The target was the phage baseplate protein from Variovorax.

Target sequence: MSSLADSDLLHVWETMRRQTLPRRAAALLAVVAPGMTSDQLAGMRLGERERRLLDLHARCFGPRLSCVADCPQCGETFEFELDARALSAGWPDPAEVAQPASIETHDYRVDMHLPTVADSIAASDGHDAAQAYTTLLQRCLVCTTPTGETVAPEALPPALLQEAAARMESADPAAELMISMPCPACDAVLNEPLDLCAFCWAEVEARAPRLLAEVHALASHYGWSEADILAMSRIRRDAYLGMVSS

Starting nanobody, numbered sequentially rather than by an antibody scheme: QVQLVESGGGVVQPGRSLRLSCAASGFTRIITAMGWYRQAPGKQRELVASIYILIDKTNYADSVKGRFTISRDNSKNTMYLQMNSLKPEDTAVYYCARMDIVFGPSSAEHTYWGQGTQVTVSS

Predicted complex (target, then binder):
Amino acid sequence: MSSLADSDLLHVWETMRRQTLPRRAAALLAVVAPGMTSDQLAGMRLGERERRLLDLHARCFGPRLSCVADCPQCGETFEFELDARALSAGWPDPAEVAQPASIETHDYRVDMHLPTVADSIAASDGHDAAQAYTTLLQRCLVCTTPTGETVAPEALPPALLQEAAARMESADPAAELMISMPCPACDAVLNEPLDLCAFCWAEVEARAPRLLAEVHALASHYGWSEADILAMSRIRRDAYLGMVSS
Amino acid sequence: QVQLVESGGGVVQPGRSLRLSCAASGFTRIITAMGWYRQAPGKQRELVASIYILIDKTNYADSVKGRFTISRDNSKNTMYLQMNSLKPEDTAVYYCARMDIVFGPSSAEHTYWGQGTQVTVSS
């Protein structure tokens, strides 16, 4: 995986800032993996996307993930850090990821397809959470009757939908990372999702304005172009910034 | 399979000390918390001491503060409870417990328990 050049970071920030988190994550992965085709990215399973986002964060932004949790029981807010390298060491084996076996009941057959990057993007383009969920079901489930008639997934019994979701989640457990820990104030068990798309984008949001400020300071003082300033090594650019910002 | 095994329990006189150990095996995920709980006959299981790994903090029940110390050896995947100045009220089955970061939704088991070790404090 290639490093993220400052010009690429600004370009992604500029072009993707009004897009959904799944679209932002896909754009970042495309930039750092230039040998990966659009079809390979679109067909990537979500667990693999998360693994690659973790690696991207560690290589481009550093290995520390700063987390904040709010206890729903007592209201305590606390902060903690995760180490991306430690998370990577415990990552589920990608060779174990396979499509789940079909579910058959007296009334239905449900064929499942593990969600991909394309499915996540399509779901995120919906107007609300209910539309997003419906989009994901329609893309990932093929539901039929014993006579072969197609049934909309949202018409299935809720227990059957829950079983299908559970099988898909078990088949690609890295698609969702949960942090379980006791609240340090009241000992209630907390379950917090870790959203690596959001972590990576937060780093882009933090760095882009700083890069623009650096370009502004050097260009306004020395008359250099933005392209030349961004092409400088970090060490050289920092040296010049020190000369002008005292 | 994941497993927690306690050891170090026994019968001691009041005022004496014991050191409990909890050896973990089969765990492949990142630990978030570990703790010692105890259950006296006819009572509910109660927290004795815990280590909140992610925030690097320990906590103790008021009844054991200053007498008990929880610790762990990261290299051996082992947690300890040093119990000093033992009282008859400390008599219980002591359990170790562990929580890990979990991949997948909340339907997965979050807390793992050991089998327990008996501590008896009597003259």

All structures and binding outcomes described here were predicted by a model, and none was measured in an assay.

The first trial, Pro105Arg in the binder's CDR3, left the rank about the same. Proline had rested against the target's Glu169, whereas arginine formed salt bridges with both Glu169 and Glu176. Such pairs may barely repay the cost of shedding water, and the starting design remained the current lead.

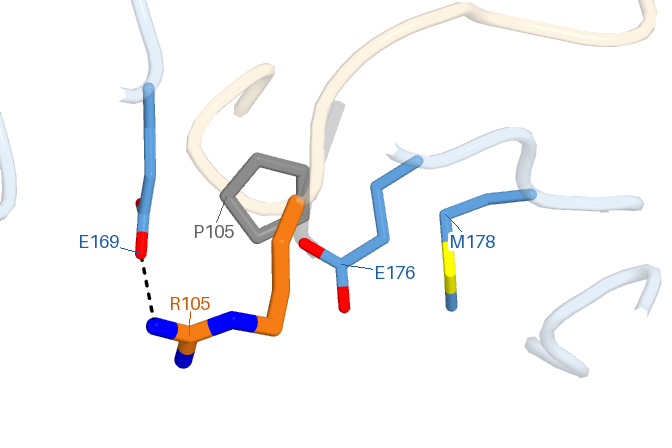
Pro105Arg beside target Glu169, Glu176 and Met178, with the old side chain gray, the new one orange and target residues blue. Here and below, any dashes link polar atoms that lie close in one sampled model; the text follows the consensus of the predictions, so the two can differ.

Phe103Leu and Gly104Glu, made together in CDR3, ranked far lower. The phenyl ring had touched the target's Trp91, Pro92, Pro173, Ala174 and Leu177, while the glycine made backbone hydrogen bonds with Pro173 and Glu176. The variant could not be placed reliably, so lost nonpolar surface and a strained loop both remained possible causes.

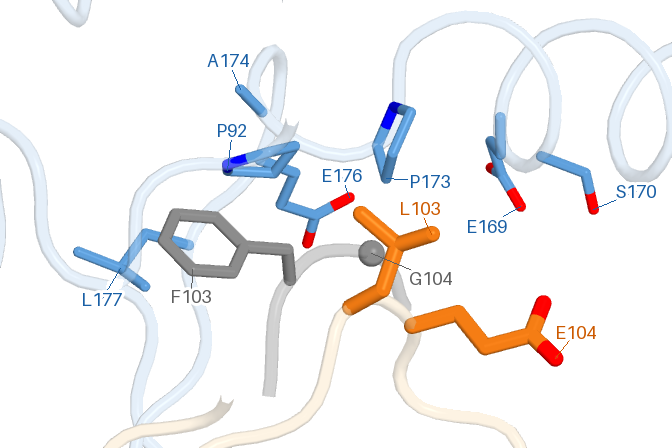
Phe103Leu and Gly104Glu, overlaid on the earlier pose near target Pro92, Pro173, Glu176 and Leu177.

Combining Ile30Met in CDR1 with Leu54His in CDR2 had a large negative predicted effect. Ile30 had covered the target's Ala86 and Leu87, and Leu54 its Phe80, Leu82 and Met181. A polar imidazole would plausibly suit that oily patch poorly, but no dependable pose emerged and neither swap was tested alone.

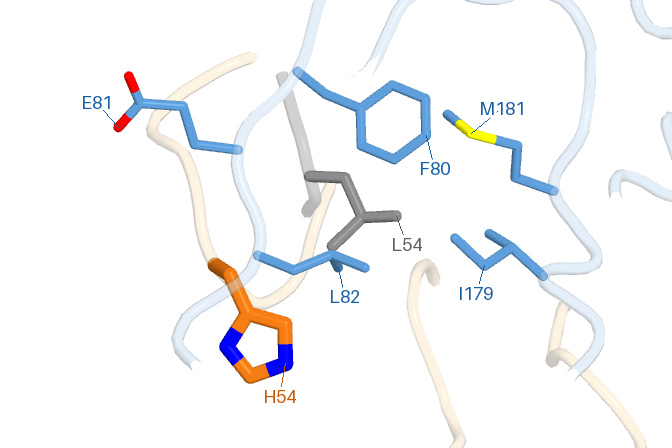
Leu54His, overlaid on the earlier pose near target Phe80, Leu82 and Met181.

At the same positions, Ile30Ala with Leu54Val ranked lower. Both side chains stayed nonpolar but became shorter, perhaps too short to reach the target's Leu87 and Phe80, respectively. The modelled complex was too uncertain to confirm this.

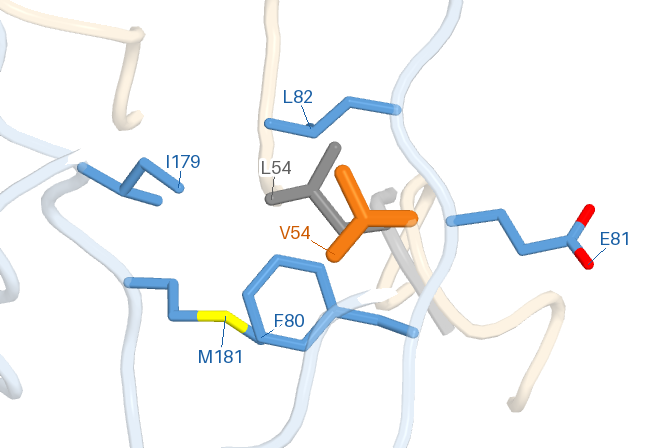
Leu54Val with target Phe80, Leu82 and Met181.

For Tyr52Ser in CDR2 and Ile101Leu in CDR3, the joint predicted effect was negative. Tyr52 had lain against the target's Pro182 and Pro184, and Ile101 among its Leu82, Leu87, Leu177 and Ile179. Serine offers little nonpolar surface and leucine branches differently from isoleucine, so either could have loosened the fit, although the new contacts were unresolved.

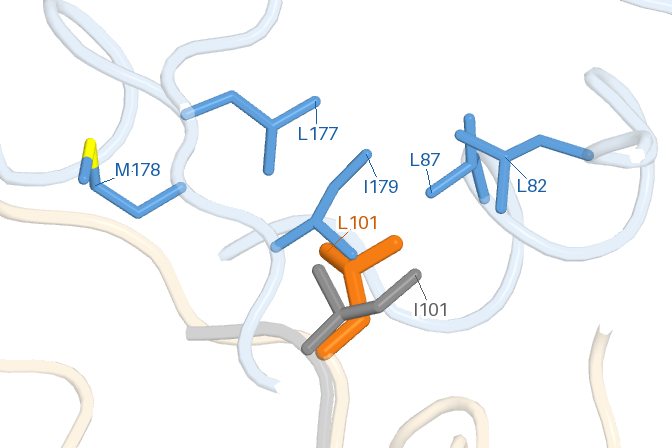
Ile101Leu among target Leu82, Leu87, Leu177 and Ile179.

A trial pairing Phe103Val with Pro105Arg ranked lower and gave no trustworthy pose. Because the arginine alone had been neutral, valine was the likelier cause. It presumably could not span the target surface from Pro92 to Leu177 as the ring had.

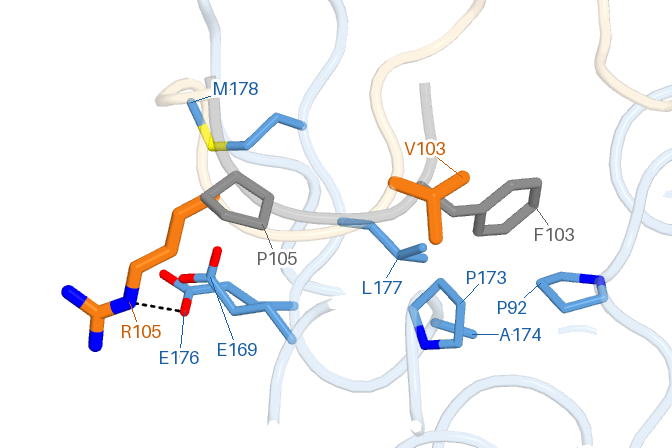
Phe103Val and Pro105Arg near target Pro92, Glu169, Glu176 and Leu177.

Asp56Gly, in CDR2, had a negative predicted effect. The aspartate had made no persistent contact with the target and the variant's placement was uncertain, so contacts did not explain the result. Glycine may have made the loop too flexible.

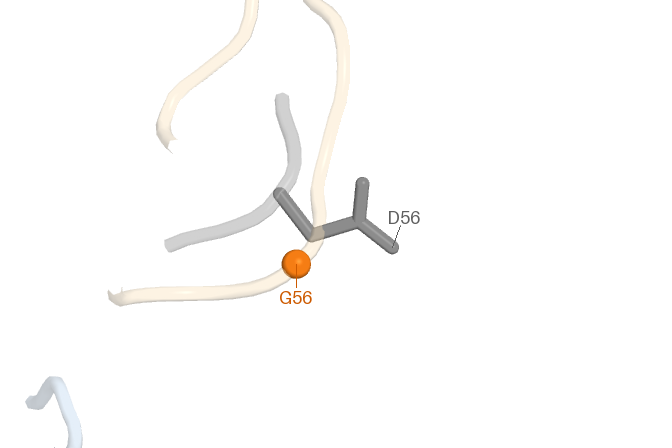
Asp56Gly, with no target residue close enough to draw.

With Tyr52Ile and Pro105Arg, the design ranked far higher. Isoleucine kept the contacts with the target's Pro182 and Pro184, and arginine formed a salt bridge with its Glu176. Elsewhere, binder Asp100 gained a backbone hydrogen bond with target Ser180, while binder Thr32 and Phe103 reached target Ile179 and Gly90, respectively. Since Pro105Arg alone had changed little, the compact isoleucine probably mattered more, perhaps by letting the binder settle closer. Both swaps were carried into the current lead.

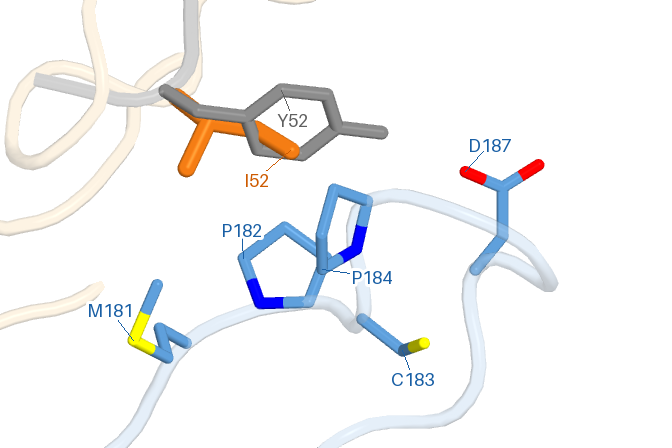
Tyr52Ile beside target Pro182 and Pro184.

The predicted effect of His110Tyr, in CDR3, was strongly negative. In the current lead, histidine hydrogen-bonded to the target's Ser180 and Asn191, whereas tyrosine only grazed its Pro182. The newly gained contacts of binder Thr32 and Asp100 also disappeared, suggesting that the larger ring disturbed the fit along the target strand.

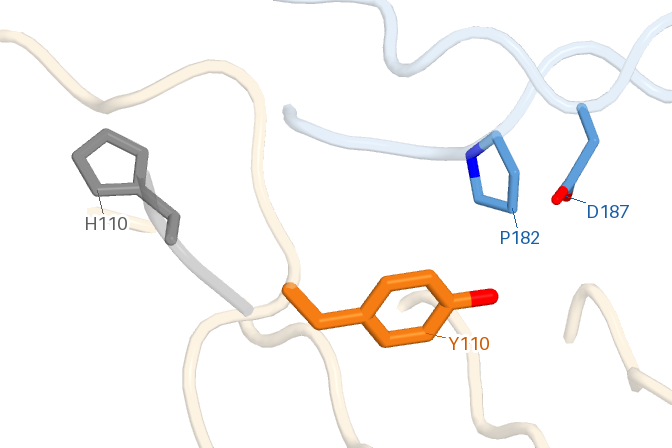
His110Tyr near target Pro182 and Asp187, with the old binder overlaid on the new pose.

Met99Val and Gly104Asp, both in CDR3, together ranked far lower. Methionine had stretched across the target's Ser180, Met181, Pro182 and Val189, a reach that valine lacks. Aspartate added a negative charge where glycine had bonded to the backbone of target Glu176. Either could have hurt, and no reliable structure was available to distinguish them.

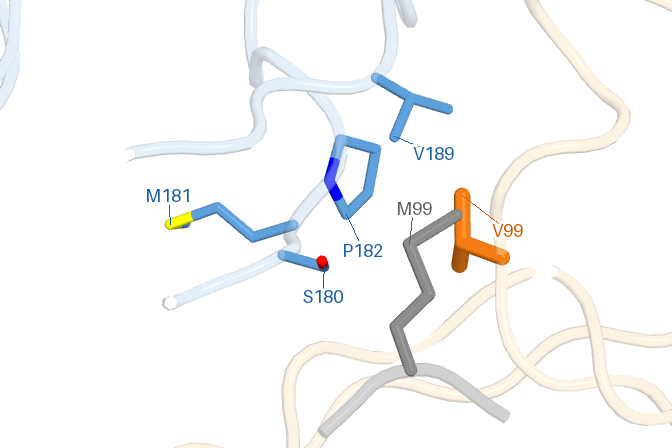
Met99Val, overlaid on the earlier pose near target Ser180, Met181, Pro182 and Val189.

The CDR3 swaps Met99Gln and Thr111Val had a positive predicted effect. Glutamine still lay along the target's Ser180 and Met181, and it added hydrogen bonds to Ser180 and the Met181 backbone. Valine met target Val189, whereas threonine had lacked a regular partner. The binder's framework also engaged target Asp187, through a hydrogen bond from Tyr37 and contact from Leu47. The swaps may have been complementary, with valine covering a nonpolar spot that methionine had vacated, and both joined the current lead.

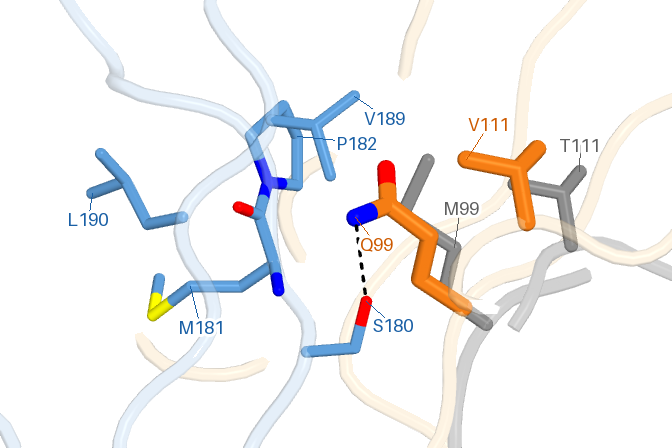
Met99Gln and Thr111Val with target Ser180, Met181 and Val189.

Ile101Val with Phe103Val ranked far lower. Ile101 had nestled against the target's Leu82, Leu87 and Ile179, but valine merely brushed Leu87 and Met178. Val103 retained target Pro173 and Leu177 while giving up Gly90, Trp91, Pro92 and Ala174, and binder Gly104 lost its backbone bond to Pro173. Nonpolar character apparently did not suffice without the size to fill these sites.

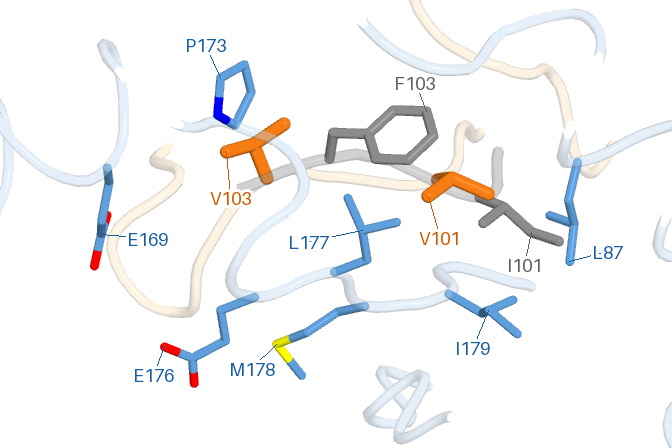
Ile101Val and Phe103Val near target Leu87, Pro173, Leu177 and Ile179.

On its own, Gly104Asn had a large negative predicted effect. Asparagine hydrogen-bonded to the target's Ser170 and touched Pro173, but glycine's backbone bonds to Pro173 and Glu176 were gone. Those bonds probably required a conformation or closeness that glycine best allows, a reading also consistent with the glutamate and aspartate variants.

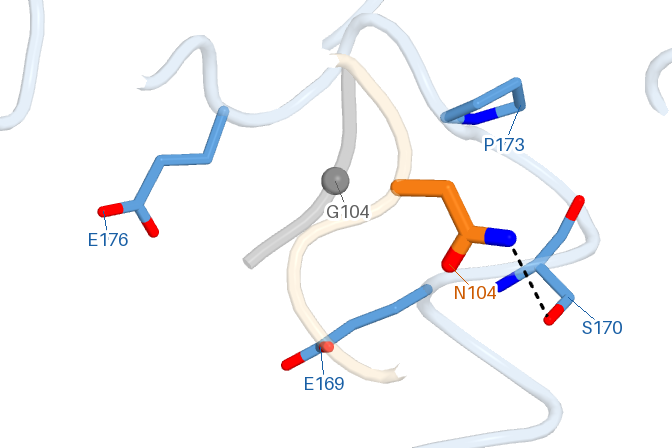
Gly104Asn beside target Ser170, Pro173 and Glu176.

When Asp56Pro was combined with Gln99Gly, the design ranked far lower. Position 56 stayed out of lasting contact, while glycine forfeited the glutamine's hydrogen bonds and scarcely reached target Ser180. Binder Tyr37, Leu54 and His110 also lost contacts with target Asp187, Met181 and Asn191, respectively. Removing the glutamine was the more visible change, but proline could also have distorted CDR2.

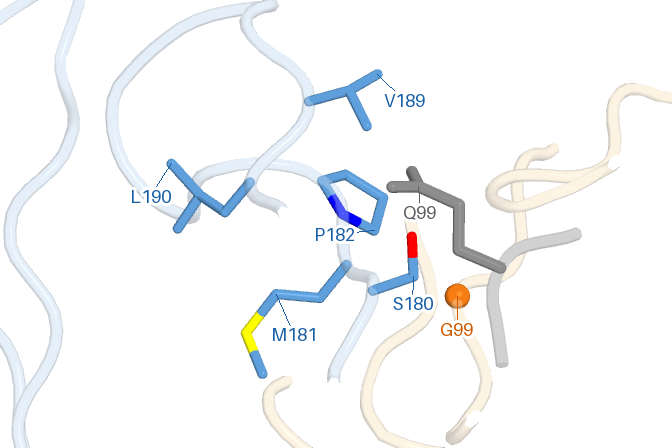
Gln99Gly with target Ser180, Met181 and Pro182.

Val111Tyr ranked far below the current lead. Tyrosine touched target Val189 as valine had, yet the framework contacts with target Asp187 were lost, as was the backbone bond between binder Asp100 and target Ser180. The bulky ring seemed to keep its own contact at the expense of the surrounding fit.

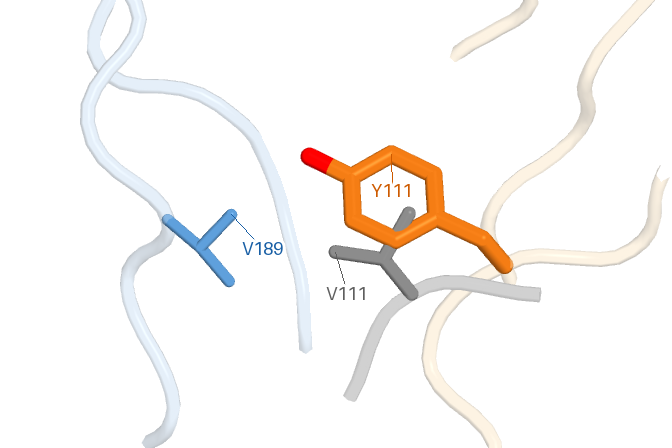
Val111Tyr beside target Val189.

For Arg29Gly in CDR1, the predicted effect was positive, and the swap entered the current lead. Neither residue engaged the target consistently, so the contacts offered no explanation. Glycine might have eased the loop conformation next to the binder's Ile30.

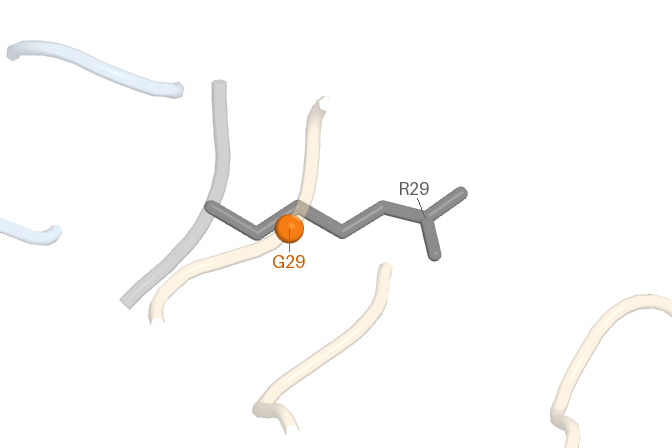
Arg29Gly, with no target residue near enough to show.

Ile52Arg together with Ile101Met ranked far lower. Ile52 had sat against the target's Pro182 and Pro184, and Ile101 against its Leu82, Leu87, Ile179 and Leu194. The variant had no well-defined binding geometry. A charge beside the prolines, or a more flexible chain in the hydrophobic cluster, could have been responsible.

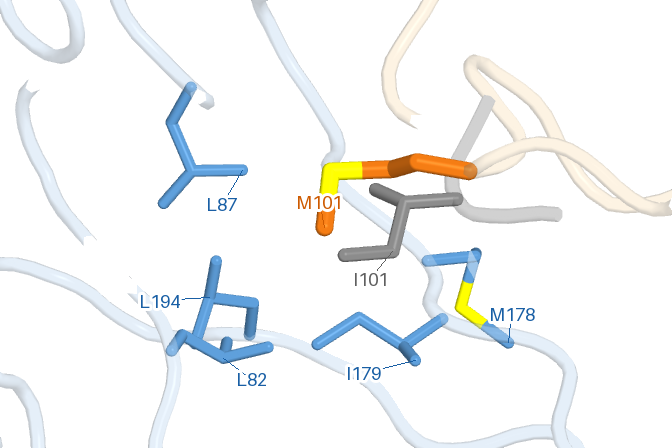
Ile101Met among target Leu82, Leu87, Ile179 and Leu194.

The best design overall carried Arg29Gly, Tyr52Ile, Met99Gln, Pro105Arg and Thr111Val. It ranked far higher than the start, and its interface was predicted with confidence.

Its sequence: QVQLVESGGGVVQPGRSLRLSCAASGFTGIITAMGWYRQAPGKQRELVASIIILIDKTNYADSVKGRFTISRDNSKNTMYLQMNSLKPEDTAVYYCARQDIVFGRSSAEHVYWGQGTQVTVSS

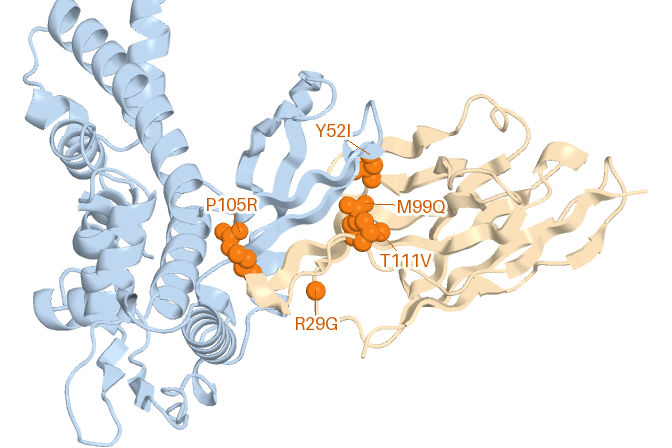
The whole final complex, with the target pale blue, the binder pale orange and side chains that differ from the start as orange spheres.

Against this target, the predictions favored a CDR3 that combined backbone pairing with closely fitted nonpolar side chains. Binder Asp100 and Val102 paired with the target strand at Ser180 and Met178, and binder Gly104 bonded to target Pro173 and Glu176. Around these bonds, the preferred binder residues were isoleucine at 101, phenylalanine at 103, and medium-sized aliphatic groups at 30, 52 and 54, although much of that evidence came from paired swaps.

Near target Ser180, the predictions favored the hydrogen bonding of binder Gln99 and His110, with a compact valine at 111. Glycine was preferred to arginine at binder position 29, while arginine at 105 was tolerated without a clear benefit of its own. The predicted changes to avoid in the binder were adding a side chain at 104, placing tyrosine at 110 or 111, introducing glycine at 56, shortening 99, 101 or 103, and bringing polar or charged groups to 52 or 54.